Biochemist: Let's start with the two chains. The target is an RsmD family RNA methyltransferase from a Candidatus Saccharibacteria bacterium.
Target sequence: MRVISGRLSGRQFSSPGSNHTHPMSEKIRGALFSILGDIEGLSVLDPFSGSGAISIEAASRGAINIVAIDKDKQAYKTIVKSLQSLGLLDLIDVIFGNAITWSNAHKDTQFDIVVLDPPYDKVLYTTLIKLTRHVASSGILVVSLPGDEDGFSLVGFDKITRKSYGDAQLAFYRKIS
Starting binder, a 63-residue minibinder: MLTEKEIKEKVKELKKEVKKNKGNPDKMFDKFDEFEEFIEKEAKYLSDEEYKKINKMVLKALQ

Modelled complex:
Amino acid sequence: MRVISGRLSGRQFSSPGSNHTHPMSEKIRGALFSILGDIEGLSVLDPFSGSGAISIEAASRGAINIVAIDKDKQAYKTIVKSLQSLGLLDLIDVIFGNAITWSNAHKDTQFDIVVLDPPYDKVLYTTLIKLTRHVASSGILVVSLPGDEDGFSLVGFDKITRKSYGDAQLAFYRKIS
Amino acid sequence: MLTEKEIKEKVKELKKEVKKNKGNPDKMFDKFDEFEEFIEKEAKYLSDEEYKKINKMVLKALQ
Repeated sequence: MRVISGRLSGRQFSSPGSNHTHPMSEKIRGALFSILGDIEGLSVLDPFSGSGAISIEAASRGAINIVAIDKDKQAYKTIVKSLQSLGLLDLIDVIFGNAITWSNAHKDTQFDIVVLDPPYDKVLYTTLIKLTRHVASSGILVVSLPGDEDGFSLVGFDKITRKSYGDAQLAFYRKIS
Repeated sequence: MLTEKEIKEKVKELKKEVKKNKGNPDKMFDKFDEFEEFIEKEAKYLSDEEYKKINKMVLKALQ
């Protein structure tokens, strides 16, 4: 996998070898950050991190206070190894565990950007909706959805845009306040 | 083992509780936890495709 833009542009990092992990393609990841625009100084929550690609790209583009979570042991080990290689261990807080367990322990913690890219055969939509409480006032929520899903509304959020990429789509929301 | 009928009834109950607790996120999230515990108790008996199907039902119910 490759960092697309920012201070680490062109650097490479490992993808996890798990059959249950479906990392976002470089093309879709590039589109995600292009739509987000300037993220310098913004905080990021990546609670289904997988390879760490979202967190690493955000760091390269100037984001700070980044939290990456994954409950898969192989994914966690891969993220840590990538962060060591890229010099990002002080910038990205990597947590091995269940995102809801973390969320229940950190109810008042909020981020400027929350990216939800869960394995939908392992994570219920009720979990995704609960995690939206971590979006700061006027913050951005990004949800990766299966391409055949209808759009959905979220209480307290305005839908900004939706982009389709065949079997996947990205939905962007802004928290109302 | 859960039947499709039992799952549909639980999803219907979830929808009612979410509607009833509109404007109170803490109570709504408690109902999410109850539903998730119910599904996780049975998850080892579900195929990946059955789990995805349940999840789509949940999404539609919460729209």
Where do they meet?

Structural biologist: Mostly along two binder helices. Helix 2 of the binder lies against target helices, with binder F29 and D33 near target K130 and R133, and binder F32 against target T126 and I129. Helix 3 faces target loops: binder Y51 and N55 cover the stretch from Y120 to Y125, and binder K56 pairs with target D148. Keep in mind that structures and outcomes alike are computed; no experiment has tested any of them.

Biochemist: The starting design is our first parent. Take Q63E, in the loop at the binder's C-terminal end. Is this candidate predicted to lose affinity for the target?

Structural biologist: Yes, a plain loss of affinity is predicted, so the parent stays. In the parent, the Q63 side chain packs against target F152 and hydrogen-bonds to the backbone of S153. With E63 the model finds no placement it trusts, so there are no new contacts to read. The two side chains are nearly the same size, so the likelier culprit is the new negative charge.

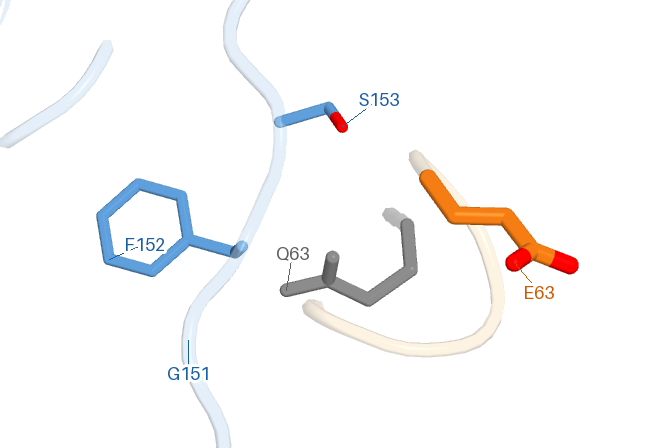
Close-up of the Q63E swap, with the old side chain in gray, the new one in orange and target residues G151, F152 and S153 in blue. Here and below, any dashes link polar atoms that lie close in one sampled model; a bond that most other predictions lack is treated as absent in the text.

Biochemist: Next is N55Q, in the middle of helix 3. Would it be expected to disrupt binding?

Structural biologist: Yes, binding is predicted to be disrupted, again by a plain margin, and the parent is unchanged. The N55 side chain hydrogen-bonds to the target backbone at Y120, V123 and Y125, and also packs on L124 and Y125. Glutamine has the same amide on a longer arm, and the model no longer gives a trustworthy pose. My inference is that the extra length spoils a close fit.

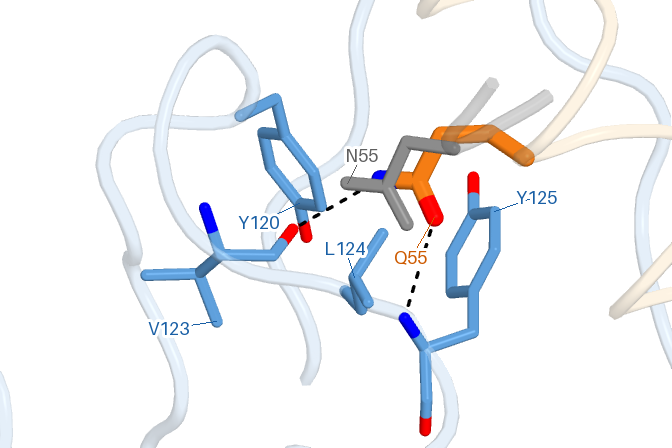
Close-up of the N55Q swap, with target residues Y120, V123, L124 and Y125.

Biochemist: Same position, same parent, but N55E. Does the model expect it to undermine what the parent already does well?

Structural biologist: Yes, it is predicted to undermine it badly, a large drop, so the parent stands. What is at stake is the same set of backbone hydrogen bonds and the packing on L124 and Y125. No reliable pose emerges for E55 either. Glutamate is longer than asparagine and replaces the neutral amide with a charged acid, and target D121 is in the same loop, so repulsion may add to the misfit.

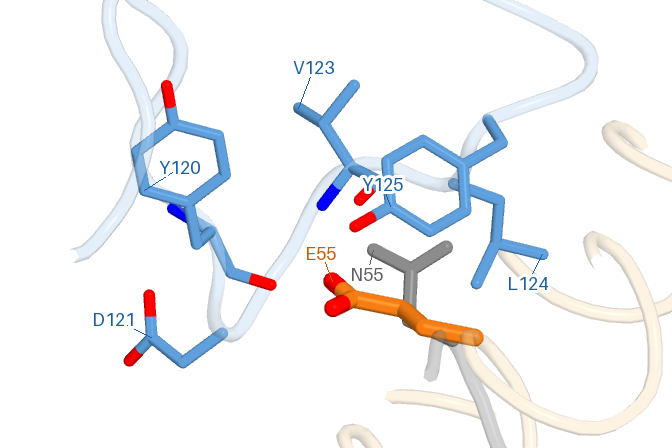
Close-up of the N55E swap, with target residues Y120, D121, V123, L124 and Y125.

Biochemist: Over to helix 2, still on the starting design: F32Y. Does the prediction make this a weaker binder?

Structural biologist: Yes, a weaker binder by prediction, plainly so, and it is not carried forward. F32 packs on target T126 and I129. Tyrosine keeps the aromatic ring and adds only a hydroxyl, yet the model cannot place the complex with confidence. The hydroxyl's size or polarity is presumably involved, but without a dependable pose the contacts can't say how.

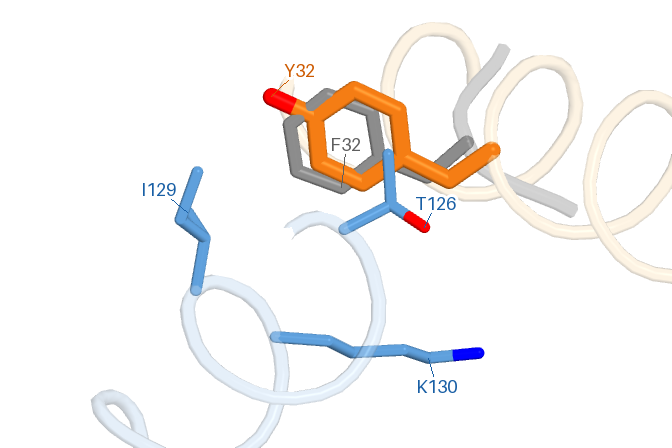
Close-up of the F32Y swap on the starting design, with target residues T126, I129 and K130.

Biochemist: One turn further along helix 2 is E36N. Is it predicted to favour or disfavour binding?

Structural biologist: It is predicted to favour binding, by a large margin, so the design with N36 becomes the parent. E36 packs on target L124 and T126 and hydrogen-bonds to T126 and T127, including the T127 backbone. N36 still packs on L124 and hydrogen-bonds to both threonines, but its own contacts are slightly fewer. The changes elsewhere are mixed: binder D26 now forms a salt bridge with target R133 and K52 one with D148, while Y51 loses its hydrogen bond to the K122 backbone. Perhaps the shorter, neutral side chain lets the helices settle better, though the contacts don't fully account for so large a gain.

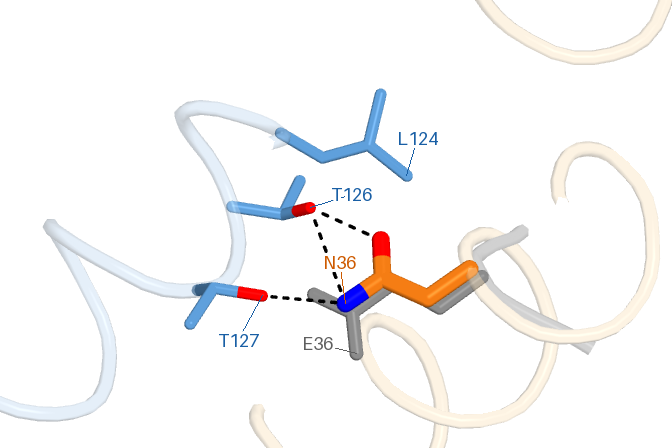
Close-up of the E36N swap, with target residues L124, T126 and T127.

Biochemist: On that new parent, V58I in helix 3. Is affinity predicted to fall?

Structural biologist: No, affinity is predicted to rise, by a plain margin, and I58 joins N36 in the parent. V58 packs on target T126; I58 packs on T126 and also reaches L124. Isoleucine is just one carbon larger, so a little more greasy surface against the target is a reasonable explanation.

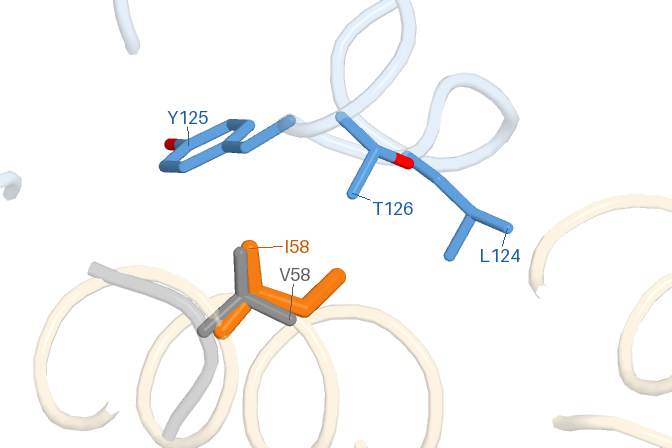
Close-up of the V58I swap, with target residues L124, Y125 and T126.

Biochemist: Then K52R, also in helix 3. Would the model expect it to disrupt binding?

Structural biologist: No, predicted binding looks undisturbed, about level with the parent, which therefore stays as it is. K52 makes a salt bridge with target D148. R52 makes one with D121 instead and packs against it. Both side chains are long and positive, and this part of the target offers more than one acid, so one pairing probably makes up for the other.

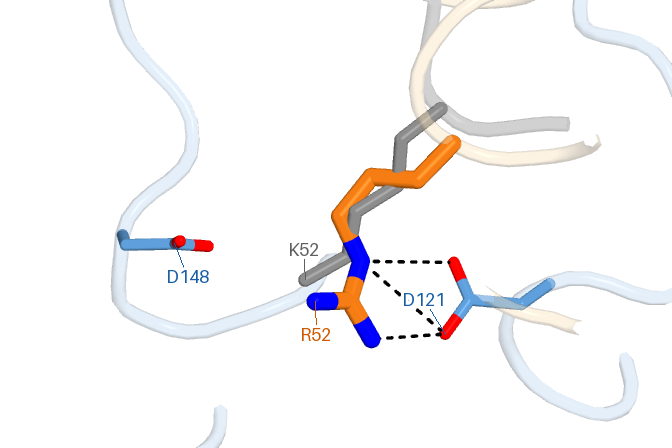
Close-up of the K52R swap, with target residues D121 and D148.

Biochemist: Back to helix 2 for D33N. Does it, by prediction, undermine what the parent does well?

Structural biologist: Yes, severely, according to the model, and the parent is kept. D33 has a salt bridge with target K130 and a hydrogen bond to N104. N33 keeps only a hydrogen bond and some packing on K130. Binder F29 and L59 pick up contacts with I129 and E149, but the prediction still falls a long way. Asparagine is close to aspartate in size, so the missing negative charge is the natural suspect.

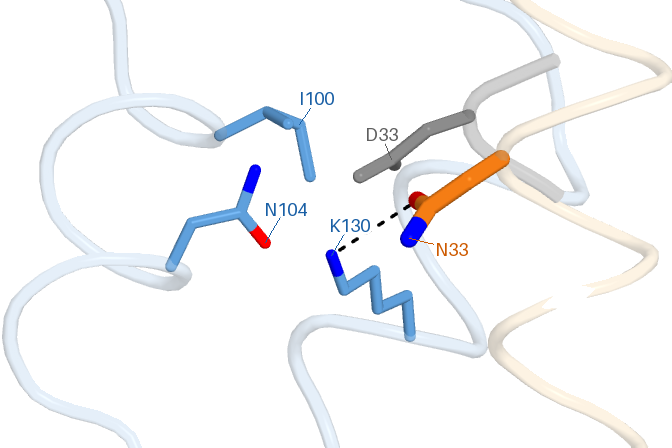
Close-up of the D33N swap, with target residues I100, N104 and K130.

Biochemist: What about D33M on the same parent: a weaker binder, as far as the model can tell?

Structural biologist: Yes, a weaker binder is predicted, by a plain margin, so nothing changes in the parent. M33 packs on target I100 and K130, but the salt bridge to K130 and the hydrogen bond to N104 are gone. Binder K52 also loses its salt bridge with D148. Greasy contact seems a poor replacement for a charge facing a lysine.

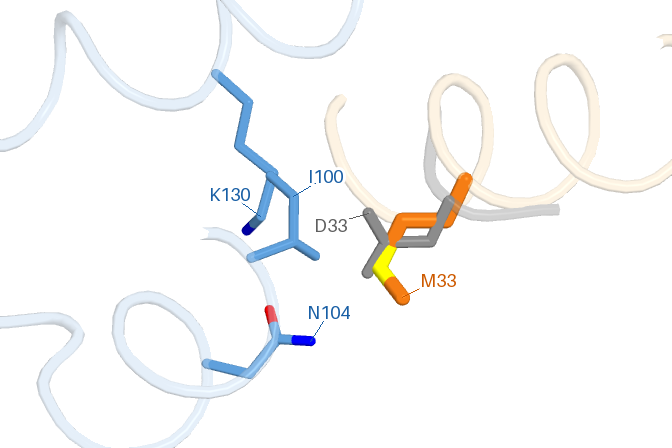
Close-up of the D33M swap, with target residues I100, N104 and K130.

Biochemist: N55 once more, this time N55G on the current parent. Predicted to favour binding, or not?

Structural biologist: It is predicted to disfavour binding strongly, and the parent holds. In this parent, N55 hydrogen-bonds to the backbone of target V123 and Y125 and packs on L124 and Y125. Glycine has no side chain to do any of that, and only a trace of contact with Y125 remains. Binder Y51 regains a hydrogen bond to the K122 backbone, which evidently doesn't compensate in the model.

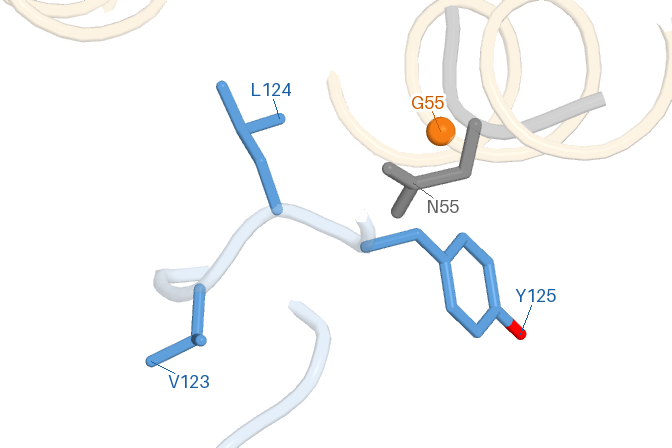
Close-up of the N55G swap, with target residues V123, L124 and Y125.

Biochemist: And D33Q, again on the parent with N36 and I58. Does the model see affinity lost?

Structural biologist: Yes, a large loss of affinity is predicted, and the parent remains. Q33 manages a hydrogen bond to target K130, but the salt bridge and the hydrogen bond to N104 disappear. As with asparagine, a neutral amide seems unable to stand in for the acid.

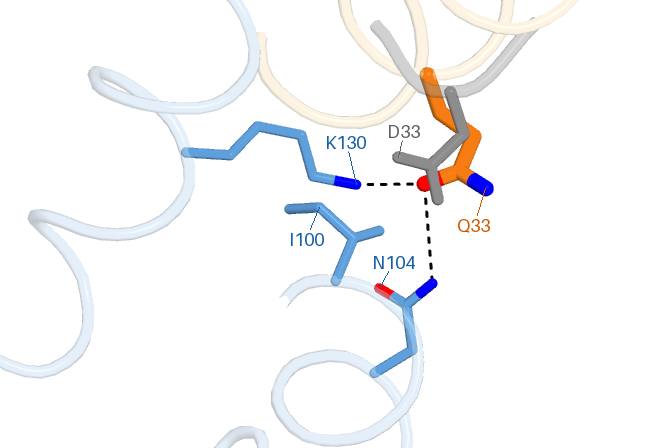
Close-up of the D33Q swap, with target residues I100, N104 and K130.

Biochemist: D26W next, near the start of helix 2. Would this be expected to disrupt binding?

Structural biologist: Yes, heavily disrupted by prediction, so the swap is dropped. D26 forms a salt bridge with target R133. W26 packs on R133 and F157 instead, and neighbouring binder P25 gains contacts with I129 and V155, while D33 loses its hydrogen bond to N104. So the model shows more packing here and still a much poorer result. Losing the charge opposite an arginine is the simplest reading.

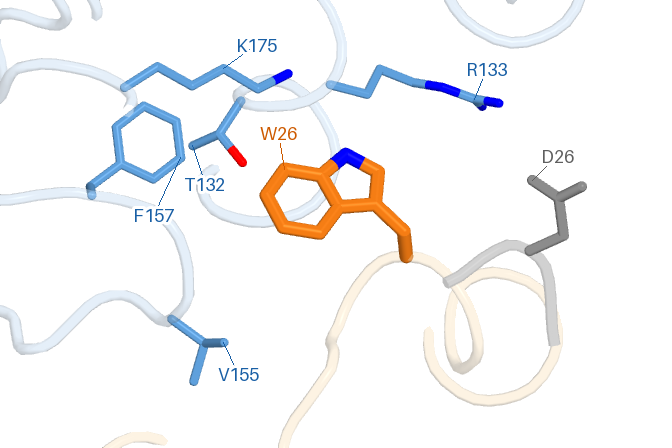
Close-up of the D26W swap, with the old binder laid onto the new pose and target residues T132, R133, V155, F157 and K175.

Biochemist: F29E puts an acid near target K130 and R133. Does the model expect it to undermine the parent?

Structural biologist: Yes, it is predicted to undermine it badly, and F29 stays. F29 packs on K130 and R133. E29 packs on both too and even adds a salt bridge with R133, while binder D33 loses its hydrogen bond to N104. The local contacts don't explain so large a drop. Losing a broad aromatic ring may be part of it, but that is tentative.

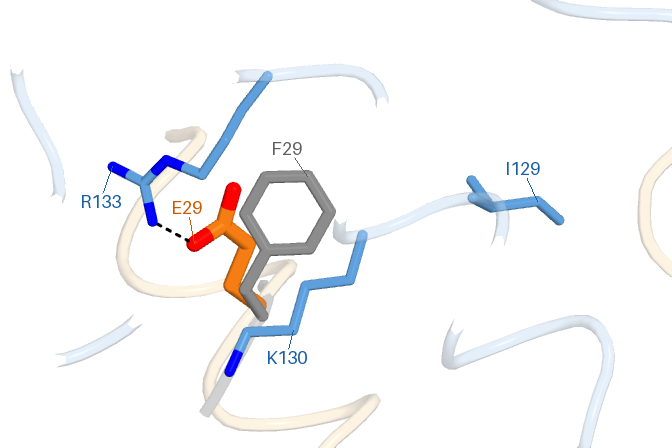
Close-up of the F29E swap, with target residues I129, K130 and R133.

Biochemist: F32Y comes round again, now on the parent carrying N36 and I58. Is it predicted to be a weaker binder here?

Structural biologist: Not weaker; stronger, by a plain margin in the model, so Y32 enters the parent. This time the pose is clear, and Y32 packs on target T126 and I129 just as F32 did. Binder N36 gains packing on T126, and Y51 gains packing on Y120 and a hydrogen bond to the K122 backbone. On the other side, K52 loses its salt bridge with D148, and I58 loses its contacts with L124 and T126. The hydroxyl seems to be tolerated in this background, but two residues differ from the first attempt, so I can't say which one matters.

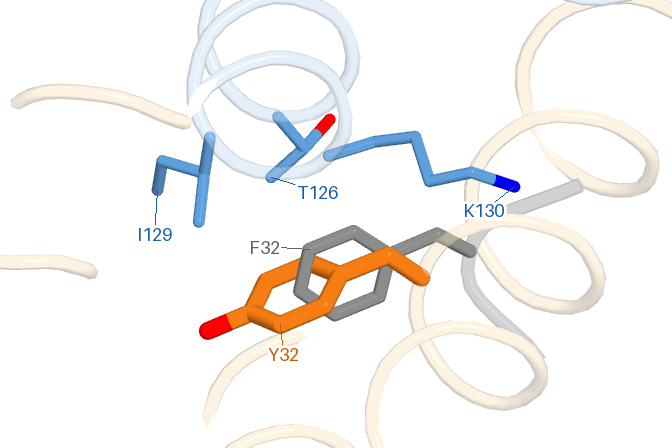
Close-up of the F32Y swap on the parent carrying N36 and I58, with target residues T126, I129 and K130.

Biochemist: With Y32 in the parent, try D26L. Predicted to favour binding or disfavour it?

Structural biologist: It is predicted to disfavour binding by a large margin, so D26 is retained. L26 has no lasting contact with the target, where D26 had its salt bridge with R133. Binder I58 recovers its packing on L124 and T126, but Y51 loses contacts with Y120 and V123 and its hydrogen bond to the K122 backbone. An uncharged leucine has nothing to offer the arginine, which fits the tryptophan result.

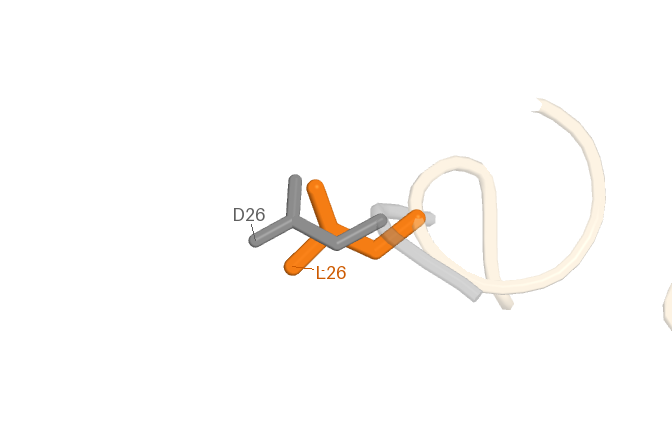
Close-up of the D26L swap, with the old binder laid onto the new pose and no target residue close enough to be drawn.

Biochemist: And D33S on this parent: is affinity predicted to be lost?

Structural biologist: Yes, a plain loss is predicted, and the parent is unchanged. D33 packs on target K130 and forms a salt bridge with it; S33 keeps just a hydrogen bond. Binder Y51 also loses its packing on Y120, and Q63 its hydrogen bond to S153. Serine is small and neutral, so the missing charge again looks like the common thread.

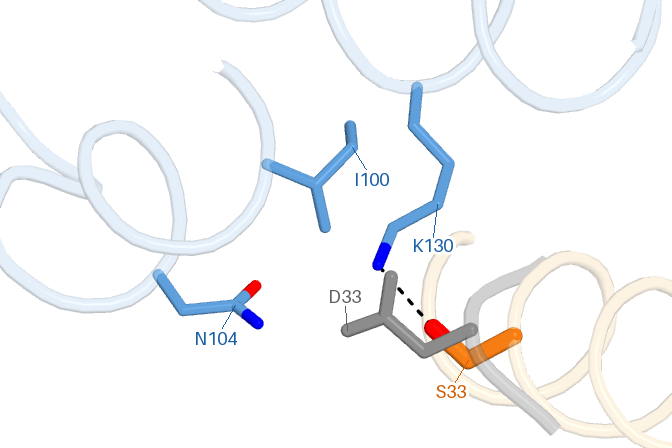
Close-up of the D33S swap, with target residues I100, N104 and K130.

Biochemist: So which design comes out on top?

Structural biologist: The current parent, which is the starting design with E36N + V58I + F32Y. It is predicted to be far better than the start.
Final binder sequence: MLTEKEIKEKVKELKKEVKKNKGNPDKMFDKYDEFNEFIEKEAKYLSDEEYKKINKMILKALQ

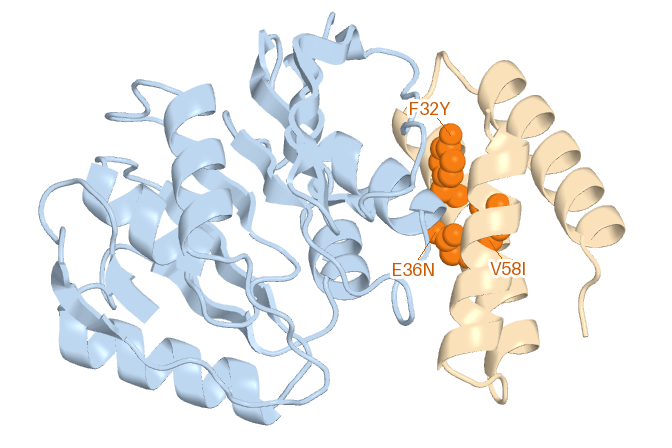
The whole final complex, with the target in pale blue, the binder in pale orange and the side chains that differ from the start as orange spheres.

Biochemist: What does this target want from a binder, then?

Structural biologist: On helix 2, the predictions favor acids facing the target's basic residues. D33 opposite K130 did better than asparagine, glutamine, methionine or serine, and D26 opposite R133 did better than tryptophan or leucine. Neither extra packing nor a lone hydrogen bond made up for the lost charge. Position 29 favors phenylalanine over glutamate, so an acid is not welcome everywhere near those basic residues.

Biochemist: And the rest of the interface?

Structural biologist: Position 36 favors asparagine over glutamate, hydrogen-bonding to T126 and T127. Position 32 wants an aromatic ring against T126 and I129, with tyrosine preferred only once N36 and I58 are present. On helix 3, N55 looks hard to replace: its side chain holds the backbone of the 120s loop, and longer, charged or absent side chains all did worse. Position 58 favors isoleucine over valine, though its target contacts vanish from the final model, so that reason is shaky. Position 52 accepts lysine or arginine near D121 and D148, and position 63 favors neutral glutamine over glutamate. Y51, K56, L59 and L62 also make contacts, but no swap tested them. The advice is to keep the charge pairs and N55, avoid trading them for grease, and retest a failed swap when its surroundings change.